Client: My target is a helix-hairpin-helix DNA-binding motif class 1 domain-containing protein from Streptosporangiales, and my binder is an antibody Fv.

Target: MTIHITGKVRDPGVLALPIGSRVVDAITAAGGIKKGADPGPLNLARRLVDGEQIIVGLPPPPGSHPITAPATTNILSLNSATPDQLEQLPGVGEVLAQRIIEYRDTHGGFQSVEQLREVSGIGERKYAEIKDKVSP

Starting design: VH: EVQLVQSGAEVKKPGSSVKVSCKASGYTFTDYAMSWVRQAPGQGLEWMGEIDIFSGITYYAQKFQGRVTITADESTSTAYMELSSLRSEDTAVYYCARVDVFFRVIDYWGQGTLVTVSS VL: NFMLTQPHSVSESPGKTVTISCTRSSGSIEKYGVQWYQQRPGSAPTTVIYRDDIRHSGVPDRFSGSIDSSSNSASLTISGLKTEDEADYYCQSPGPQPPEYVFGGGTKLTVL

Here is the predicted structure of the unmutated complex.
């Protein structure tokens, strides 16, 4: 099957992939996302359709149905999120989720999203991945 | 905590096959890829291949194409690497390594499995 | 096909600073990025730096990474050297055909 991948990927272009490939396989074949970029709303599990275009890191078009990007249109509150909700963030596992909660509890909550960089294990790259998916 | 626990050391004869397992815990197994890297005694690191866990699609280094098979079992959160037609130069420590599919980086390594090929 | 070239060994005294280089022979190291791994004797590698300059969880801030685009090279810098830093250090960069991984030959750090 053939698809077009573009946007914030290392190697944009036309990809030949096995039938039954999913979005994750297109990301792998494109070399991942660009340095300093966010992946944006992508469903890695979605099956590819022959001839489709995937645009990485663009916001949904105005009037998009929630079905196309439901998991990426929700903004998670850092000050009210449960550990399970935090673990849904990209690159955030059980340990990092607990560190976010510990930071929240010891500092009287987050005052800004930028404070995520003060959490142990959240550097500039991981902050860039999650900053647009969260709010105080 | 992320952990990758590999099967124990093996001694094999030339011409046989070995299958090394890597059991993952502490994260959602299907959200990542698993790569396999080996290290011959006194040598550097050499990439063998990788599997995108959710899709099951595999990638192999050209050197190992036709001899290596990488698989995964979601129900047990376990990845496997099988190397066939073993030779003495295949004596090495074999590592599984978790890969972040967006950033294309290895973030955690298994403890390694020594495979010794001798007659 | 490209190479990542590292010095075979470096040494320095405790408390001092050491820099380990990694030069990519073709393709922009800035485009492809560089990872750094530490391997203590008898142990598995551990990820120290990824995507040029990001420390992995639990890595002390005395470890830092950088890129020099003009020389097409990366550097791992370890300040305040401790005897526990004695290890082999490998750089790694992706190849032109994803998901290819290419490792440098490794650098043995001795802390005297």
């Amino acid at each position: 099957m053939t698809i077009h991948i573009t946007g914030k990927v290392r190697d944009p272009g036309v990809l030949a992939l096995p039938i039954g490939s999913r979005v994750v396989d297109a990301i792998t074949a494109a070399g991942g996302i660009k340095k300093g970029a966010d992946p944006g709303p992508l469903n890695l599990a979605r099956r590819l359709v022959d001839g489709e275009q995937i645009i990485v890191g663009l916001p949904p078009p105005p009037g998009s149905h929630p079905i196309t990007a439901p998991a990426t249109t929700n903004i998670l509150s850092l000050n009210s999120a449960t550990p399970d909700q935090l673990e849904q963030l990209p690159g955030v596992g059980e340990v990092l989720a607990q560190r976010i909660i510990e930071y929240r509890d010891t500092h009287g909550g987050f005052q800004s999203v930028e404070q995520l960089r003060e959490v142990s294990g959240i550097g500039e790259r991981k902050y860039a991945e999650i900053k647009d998916k969260v709010s105080p | 905590e992320v952990q990758l626990v590999q099967s124990g050391a093996e001694v094999k004869k030339p011409g046989s096959s070995v299958k090394v397992s890597c059991k993952a815990s502490g994260y959602t197994f299907t959200d990542y890829a698993m790569s396999w890297v080996r290290q011959a005694p006194g040598q550097g690191l050499e990439w063998m291949g990788e599997i995108d866990i959710f899709s099951g699609i595999t990638y192999y280094a050209q050197k190992f194409q036709g001899r290596v098979t990488i698989t995964a079992d979601e129900s047990t959160s376990t990845a496997y690497m099988e190397l066939s037609s073993l030779r003495s130069e295949d004596t090495a420590v074999y590592y599984c390594a978790r890969v972040d599919v967006f950033f294309r980086v290895i973030d955690y390594w298994g403890q390694g499995t020594l495979v010794t090929v001798s007659s | 096909n490209f190479m990542l070239t590292q010095p075979h060994s470096v040494s320095e005294s405790p408390g001092k600073t050491v820099t380990i280089s990694c030069t990519r022979s073709s393709g922009s190291i800035e485009k492809y990025g560089v990872q750094w791994y530490q391997q203590r004797p008898g142990s598995a590698p551990t990820t120290v730096i990824y995507r040029d300059d990001i420390r992995h969880s639990g890595v002390p801030d005395r470890f830092s990474g950088s890129i020099d685009s003009s020389s097409n090279s990366a550097s791992l810098t370890i300040s305040g050297l401790k005897t526990e830093d004695e290890a082999d250090y490998y750089c790694q960069s992706p190849g032109p055909q994803p998901p290819e991984y290419v490792f440098g030959g490794g650098t043995k750090l001795t802390v005297l």

How does the antibody sit?

Consultant: The structures here are modeled, so read every effect on binding as a prediction, not a measurement. Numbering runs sequentially along each chain, without an antibody scheme.

CDR-H2 lies against a target helix around Asp25 and Thr28. CDR-H3 reaches the adjoining loops, setting heavy-chain Phe102 among hydrophobic side chains. CDR-L3 covers the end of the helix, CDR-L1 meets target Arg10 and Asp11, and CDR-L2 meets target Ile33 through Lys35. Each step is compared with the parent sequence, meaning the best design so far.

Client: What does light-chain R51F do in CDR-L2?

Consultant: It comes out behind in the prediction. Light-chain Arg51 hydrogen-bonds to the backbone of target Ile33 and Lys34 and rests against Lys35. A phenyl ring cannot make those bonds, which may explain why the variant has no reliable placement. Arginine stays.

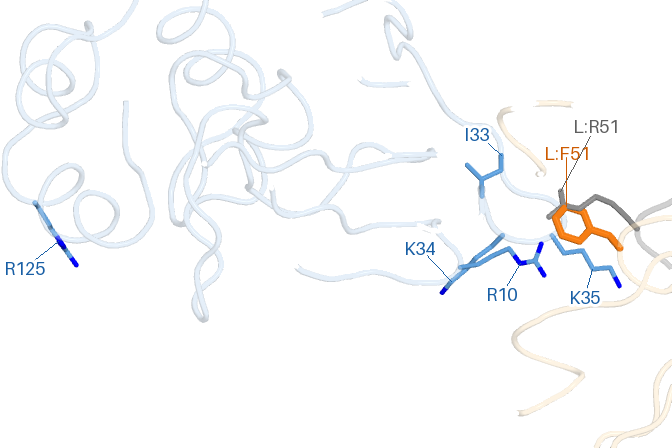
Light-chain R51F is shown with the old side chain in gray, the new one in orange, and target Arg10, Ile33, Lys34, Lys35 and Arg125 in blue. Dashes in these pictures mark polar contacts in a single prediction; some don't hold up in repeat predictions, and the text doesn't count them.

Client: And light-chain I29Y, in CDR-L1?

Consultant: That variant is expected to be a weaker binder and is dropped. Light-chain Ile29 has no consistent contact with the target, and with tyrosine the docking becomes uncertain. The contacts don't explain this, though a larger ring might distort the loop.

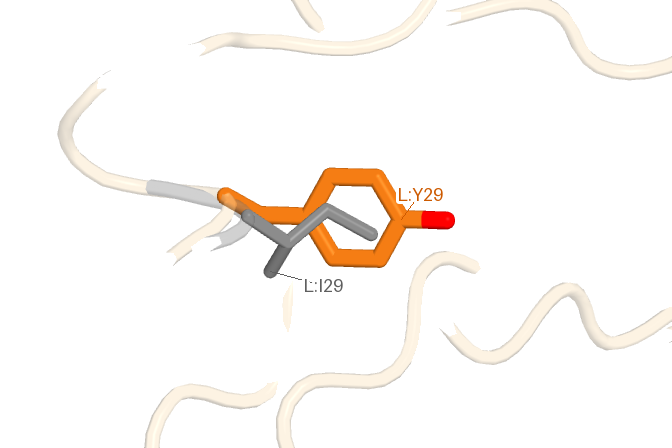
Light-chain I29Y is laid onto the parent's pose, with no target residue near enough to draw.

Client: What about the framework substitution Y50R in the light chain?

Consultant: It is inferior by the score, so the starting design remains the parent sequence. Light-chain Tyr50 does not steadily touch the target, yet the variant cannot be placed with confidence. Replacing the ring with a positive charge might unsettle neighboring CDR-L2.

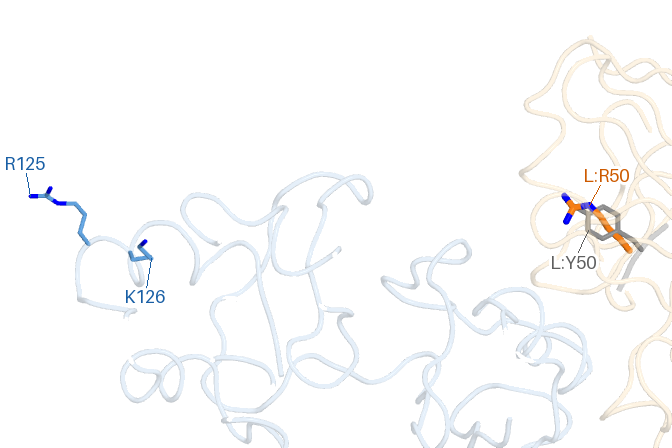
Light-chain Y50R appears with target Arg125 and Lys126.

Client: How does heavy-chain F54L fare in CDR-H2?

Consultant: It comes out far ahead in the prediction and becomes the parent sequence. Heavy-chain Phe54 lies against target Arg22 and Ala45. With leucine, the antibody shifts and the side chain nestles against target Val24, Leu44 and Ala45. A smaller, branched hydrocarbon probably fits this aliphatic patch better than a broad, flat ring.

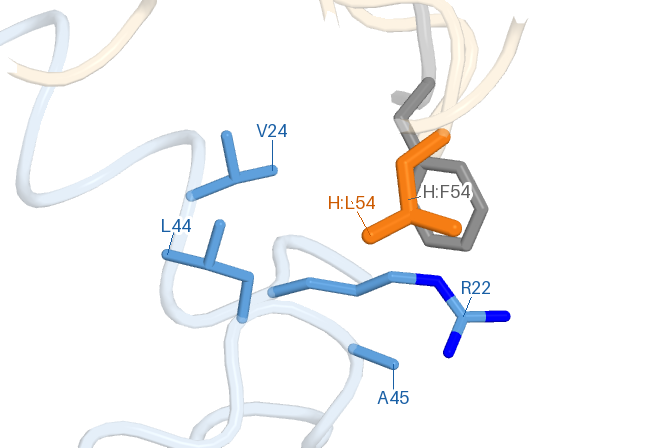
Heavy-chain F54L is shown with target Arg22, Val24, Leu44 and Ala45.

Client: What happens with light-chain G95K, in CDR-L3?

Consultant: The predicted effect is strongly negative, so glycine stays. The backbone of light-chain Gly95 hydrogen-bonds to target Arg10, whereas lysine finds no lasting partner. The antibody moves, light-chain Lys31 and Tyr32 lose their packing against that arginine, and heavy-chain Phe102 leaves target Ile27. Light-chain Pro96 picks up target Asp11 and Gly31, apparently too little compensation. Added bulk and positive charge may both be unwelcome near target Arg10.

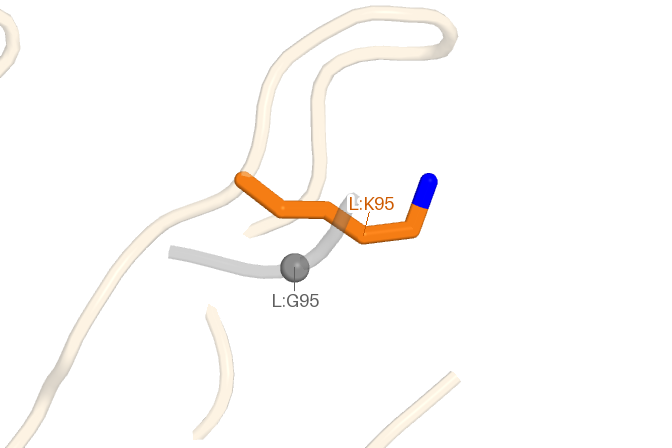
Light-chain G95K is shown with the parent laid onto the new pose and no target residue near enough to draw.

Client: And heavy-chain D100G, in CDR-H3?

Consultant: It is predicted to be very damaging and is set aside. Heavy-chain Asp100 has no regular target partner, and the variant has no dependable docking, so contacts offer no explanation. Glycine might loosen the loop that presents heavy-chain Val101 through Arg104.

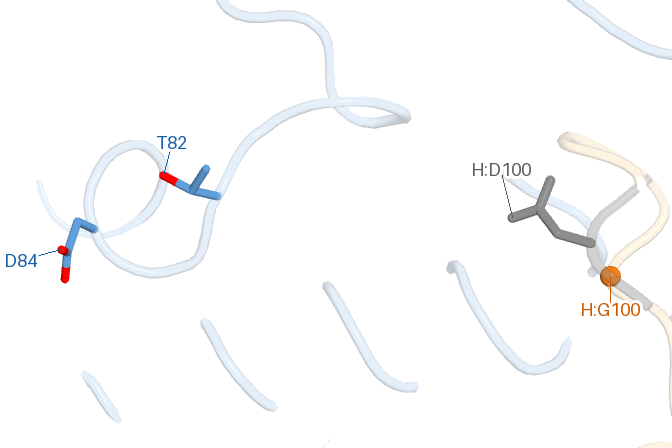
Heavy-chain D100G appears with target Thr82 and Asp84.

Client: What does light-chain P99H do in CDR-L3?

Consultant: The variant is far inferior by the score, and proline is retained. Light-chain Pro99 sits against target Thr28, while the histidine version has no clear position on the target. Proline's compact ring may both fit the helix surface and hold the loop in shape, roles that a larger, polar side chain would fill poorly.

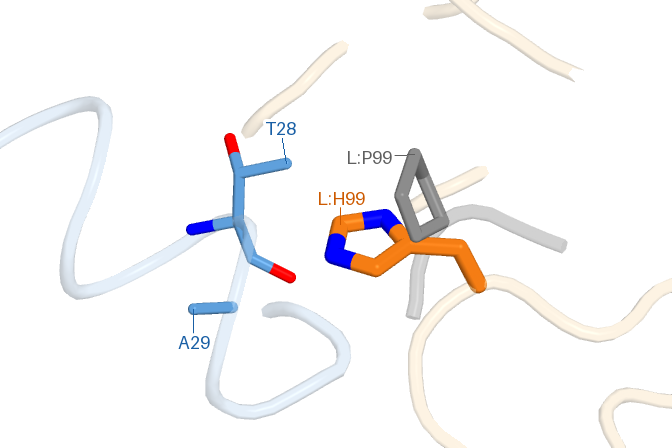
Light-chain P99H is shown with target Thr28 and Ala29.

Client: How about light-chain D52I, in CDR-L2?

Consultant: It is expected to be a much weaker binder, so aspartate stays. Light-chain Asp52 forms a salt bridge with target Lys35. Isoleucine has no charge to offer the lysine, a likely reason that the modeled complex becomes unreliable.

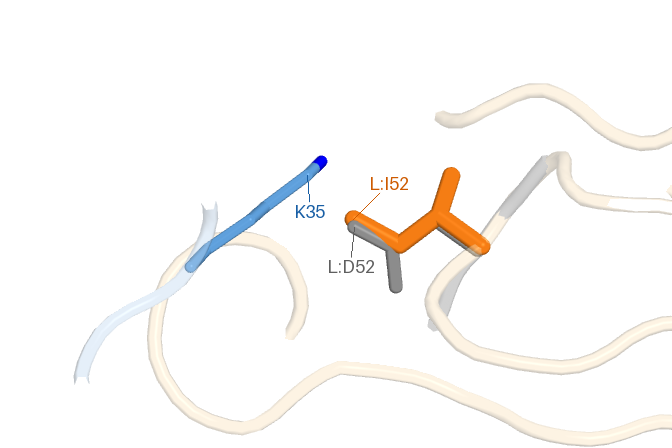
Light-chain D52I is laid onto the parent's pose beside target Lys35.

Client: This step combines heavy-chain Y59L in CDR-H2 with light-chain P98A in CDR-L3. What is the result?

Consultant: The pair falls far behind in the prediction, and neither is kept. In the parent, heavy-chain Tyr59 leans on target Thr28, and light-chain Pro98 on target Ala29 and Gly31. The variant's placement is uncertain. Both replacements are smaller and could leave the end of the helix poorly covered, but their effects cannot be separated.

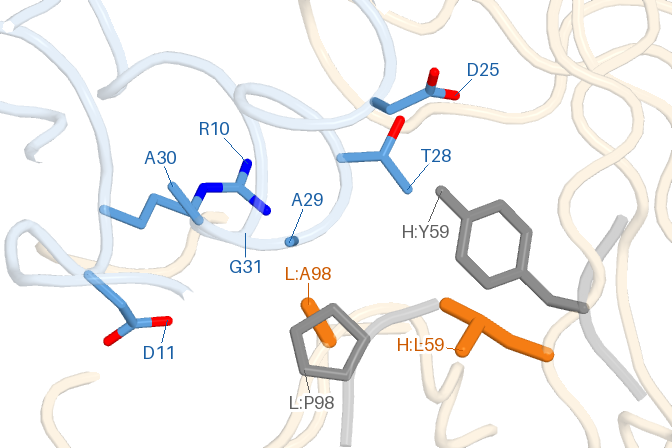
Light-chain P98A and heavy-chain Y59L appear with target residues including Asp25, Thr28, Ala29 and Gly31.

Client: What about heavy-chain F102Q in CDR-H3 with light-chain S57N in CDR-L2?

Consultant: Together they are predicted to be highly damaging, and both are dropped. Heavy-chain Phe102 fills a hydrophobic patch that includes target Ile33, Pro39 and Leu44, and its backbone hydrogen-bonds to that of Ile33. Light-chain Ser57 makes no persistent contact. No trustworthy arrangement emerges for the variant. Polar glutamine in that greasy patch is the natural suspect, although this step does not isolate it.

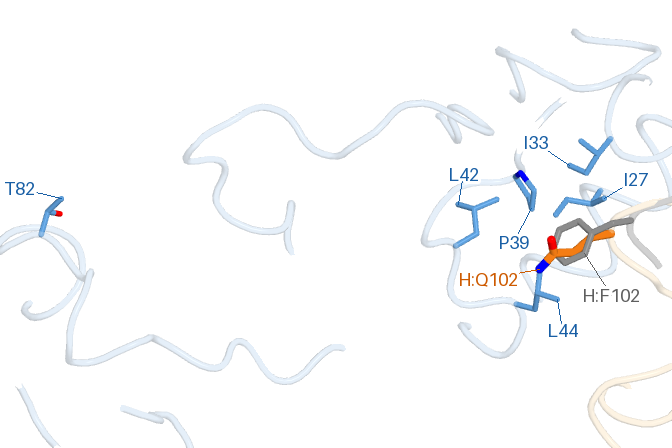
Heavy-chain F102Q is shown with target residues including Ile27, Ile33, Pro39, Leu42 and Leu44.

Client: And heavy-chain Y59L paired with light-chain S57R?

Consultant: That combination is much inferior by the score, leaving the parent sequence unchanged. It removes the tyrosine ring that meets target Thr28 and adds a charge where serine has no steady partner. The docking is again unresolved. Both variants carrying heavy-chain Y59L do badly, which suggests that tyrosine matters, but each has another substitution that could be responsible.

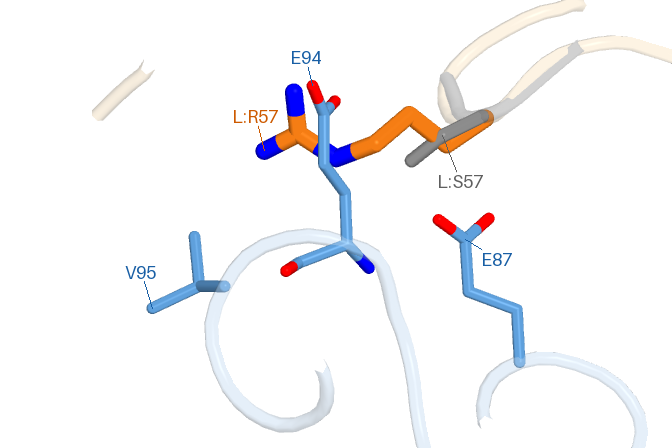
Light-chain S57R is laid onto the parent's pose with target Glu87, Glu94 and Val95.

Client: What do heavy-chain F103D and R104N do together in CDR-H3?

Consultant: Their predicted effect is sharply negative, so neither carries forward. Heavy-chain Phe103 rests on target Ile33, while aspartate only grazes target Arg10 and Gly31 through Ile33. Heavy-chain Arg104 lies along target Thr28, Gly31 and Gly32, while asparagine hydrogen-bonds to the Thr28 backbone. The antibody also shifts, and target Arg10 loses its packing with light-chain Lys31 and Tyr32 and its bond to light-chain Gly95. The shorter side chains seem to give up more than the new contacts restore, though neither can be blamed alone.

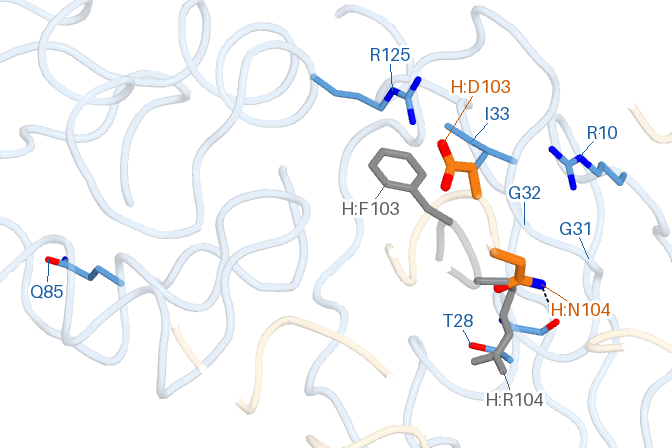
Heavy-chain F103D and R104N appear with target residues including Arg10, Thr28, Gly31, Gly32 and Ile33.

Client: How about heavy-chain G26T in CDR-H1 with heavy-chain D52T in CDR-H2?

Consultant: The pair is predicted to be advantageous, and both join the parent sequence. Heavy-chain Asp52 hydrogen-bonds to target Thr28 but sits near another negative charge, target Asp25. Threonine gives up that bond and touches target Val24 instead. As the complex adjusts, light-chain Arg51 gains packing against target Lys35, while heavy-chain Phe102 and Arg104 lose target Ile27 and Gly31, respectively.

Relief of charge repulsion is a plausible explanation. Heavy-chain position 26 has no stable contact before or after, but an indirect contribution cannot be excluded.

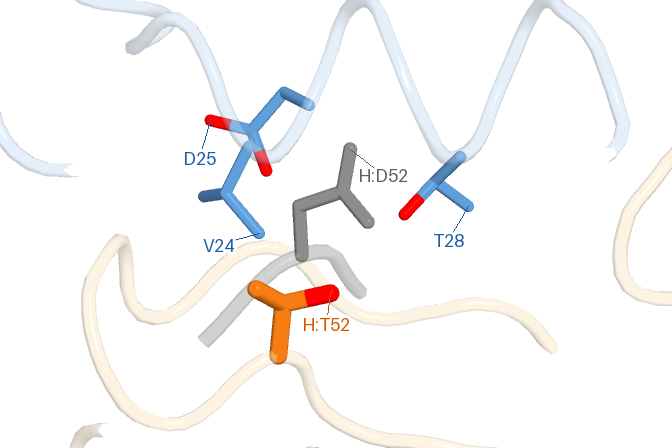
Heavy-chain D52T is shown with target Val24, Asp25 and Thr28.

Client: What happens with light-chain P98H, in CDR-L3?

Consultant: This variant is expected to be a stronger binder and becomes the parent sequence. Histidine keeps proline's contacts with target Ala29 and Gly31, adds Ala30, and reaches Asp11 with both packing and a hydrogen bond. Its longer, polar side chain probably suits a site bordered by a carboxylate. The accompanying shift returns heavy-chain Arg104 to target Gly31, although it also brings light-chain Arg51 near the like charge of target Arg10.

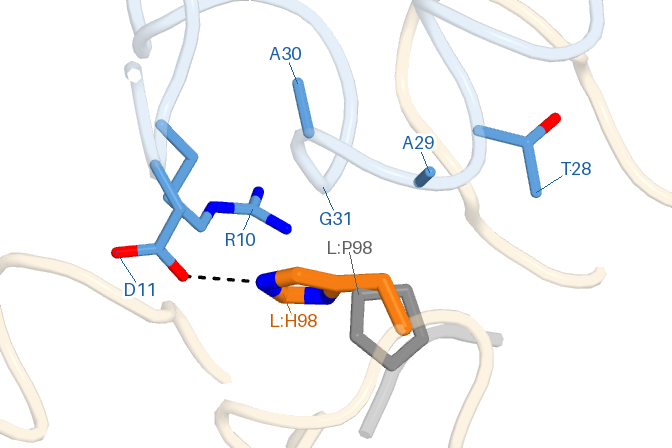
Light-chain P98H appears with target Arg10, Asp11 and Thr28 through Gly31.

Client: And heavy-chain F103I, in CDR-H3?

Consultant: It is predicted to be tolerated, coming out about level, so the parent sequence stands. Where phenylalanine meets target Ile33, isoleucine just brushes target Arg10, and light-chain Arg51 loses its bond to the backbone of target Lys34. The ring therefore seems dispensable, at least when its replacement is hydrophobic.

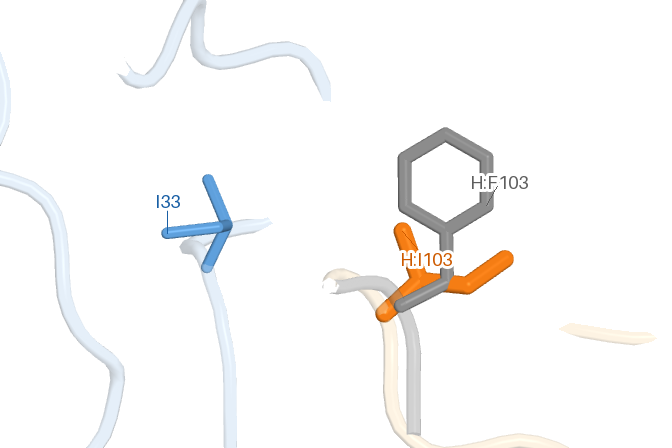
Heavy-chain F103I is shown with target Ile33.

Client: Which design is best overall?

Consultant: The one with heavy-chain G26T, D52T and F54L plus light-chain P98H. It is far superior to the start by the score, and its interface is confidently modeled.

Final design: VH: EVQLVQSGAEVKKPGSSVKVSCKASTYTFTDYAMSWVRQAPGQGLEWMGEITILSGITYYAQKFQGRVTITADESTSTAYMELSSLRSEDTAVYYCARVDVFFRVIDYWGQGTLVTVSS VL: NFMLTQPHSVSESPGKTVTISCTRSSGSIEKYGVQWYQQRPGSAPTTVIYRDDIRHSGVPDRFSGSIDSSSNSASLTISGLKTEDEADYYCQSPGPQHPEYVFGGGTKLTVL

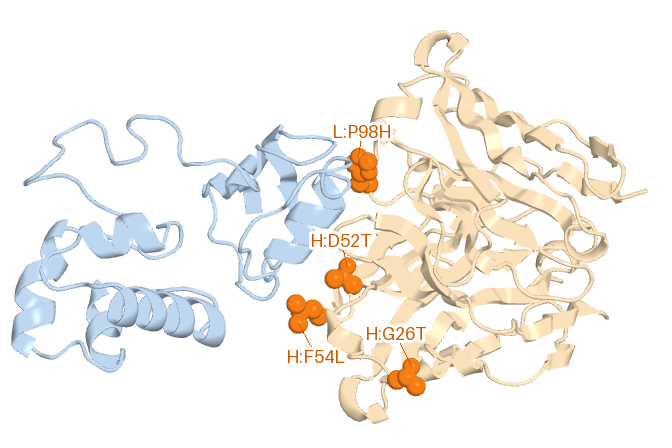
The whole final complex shows the target in pale blue, the binder in pale orange, and side chains that differ from the start as orange spheres.

Client: What does this target want from a binder?

Consultant: On the heavy chain, the predictions favor a branched aliphatic Leu54 against target Leu44 and Ala45. With less certainty, because the evidence comes from paired substitutions, they favor a small, uncharged Thr52 beside target Val24, an aromatic Phe102 among target Ile33, Pro39 and Leu44, and large Tyr59 and Arg104 side chains over target Thr28. Heavy-chain position 103 accepts phenylalanine or isoleucine.

On the light chain, they favor matched polar partners: Arg51 for the backbone of target Ile33 and Lys34, Asp52 for target Lys35, and His98 for target Asp11. They also favor keeping the compact light-chain Gly95 and Pro99.

The predictions argue against replacing those charged CDR-L2 residues with hydrophobic ones, and possibly against an acidic side chain beside target Asp25. They also call for care at light-chain Ile29 and Tyr50 and heavy-chain Asp100, which may support the binding loops without steadily touching the target.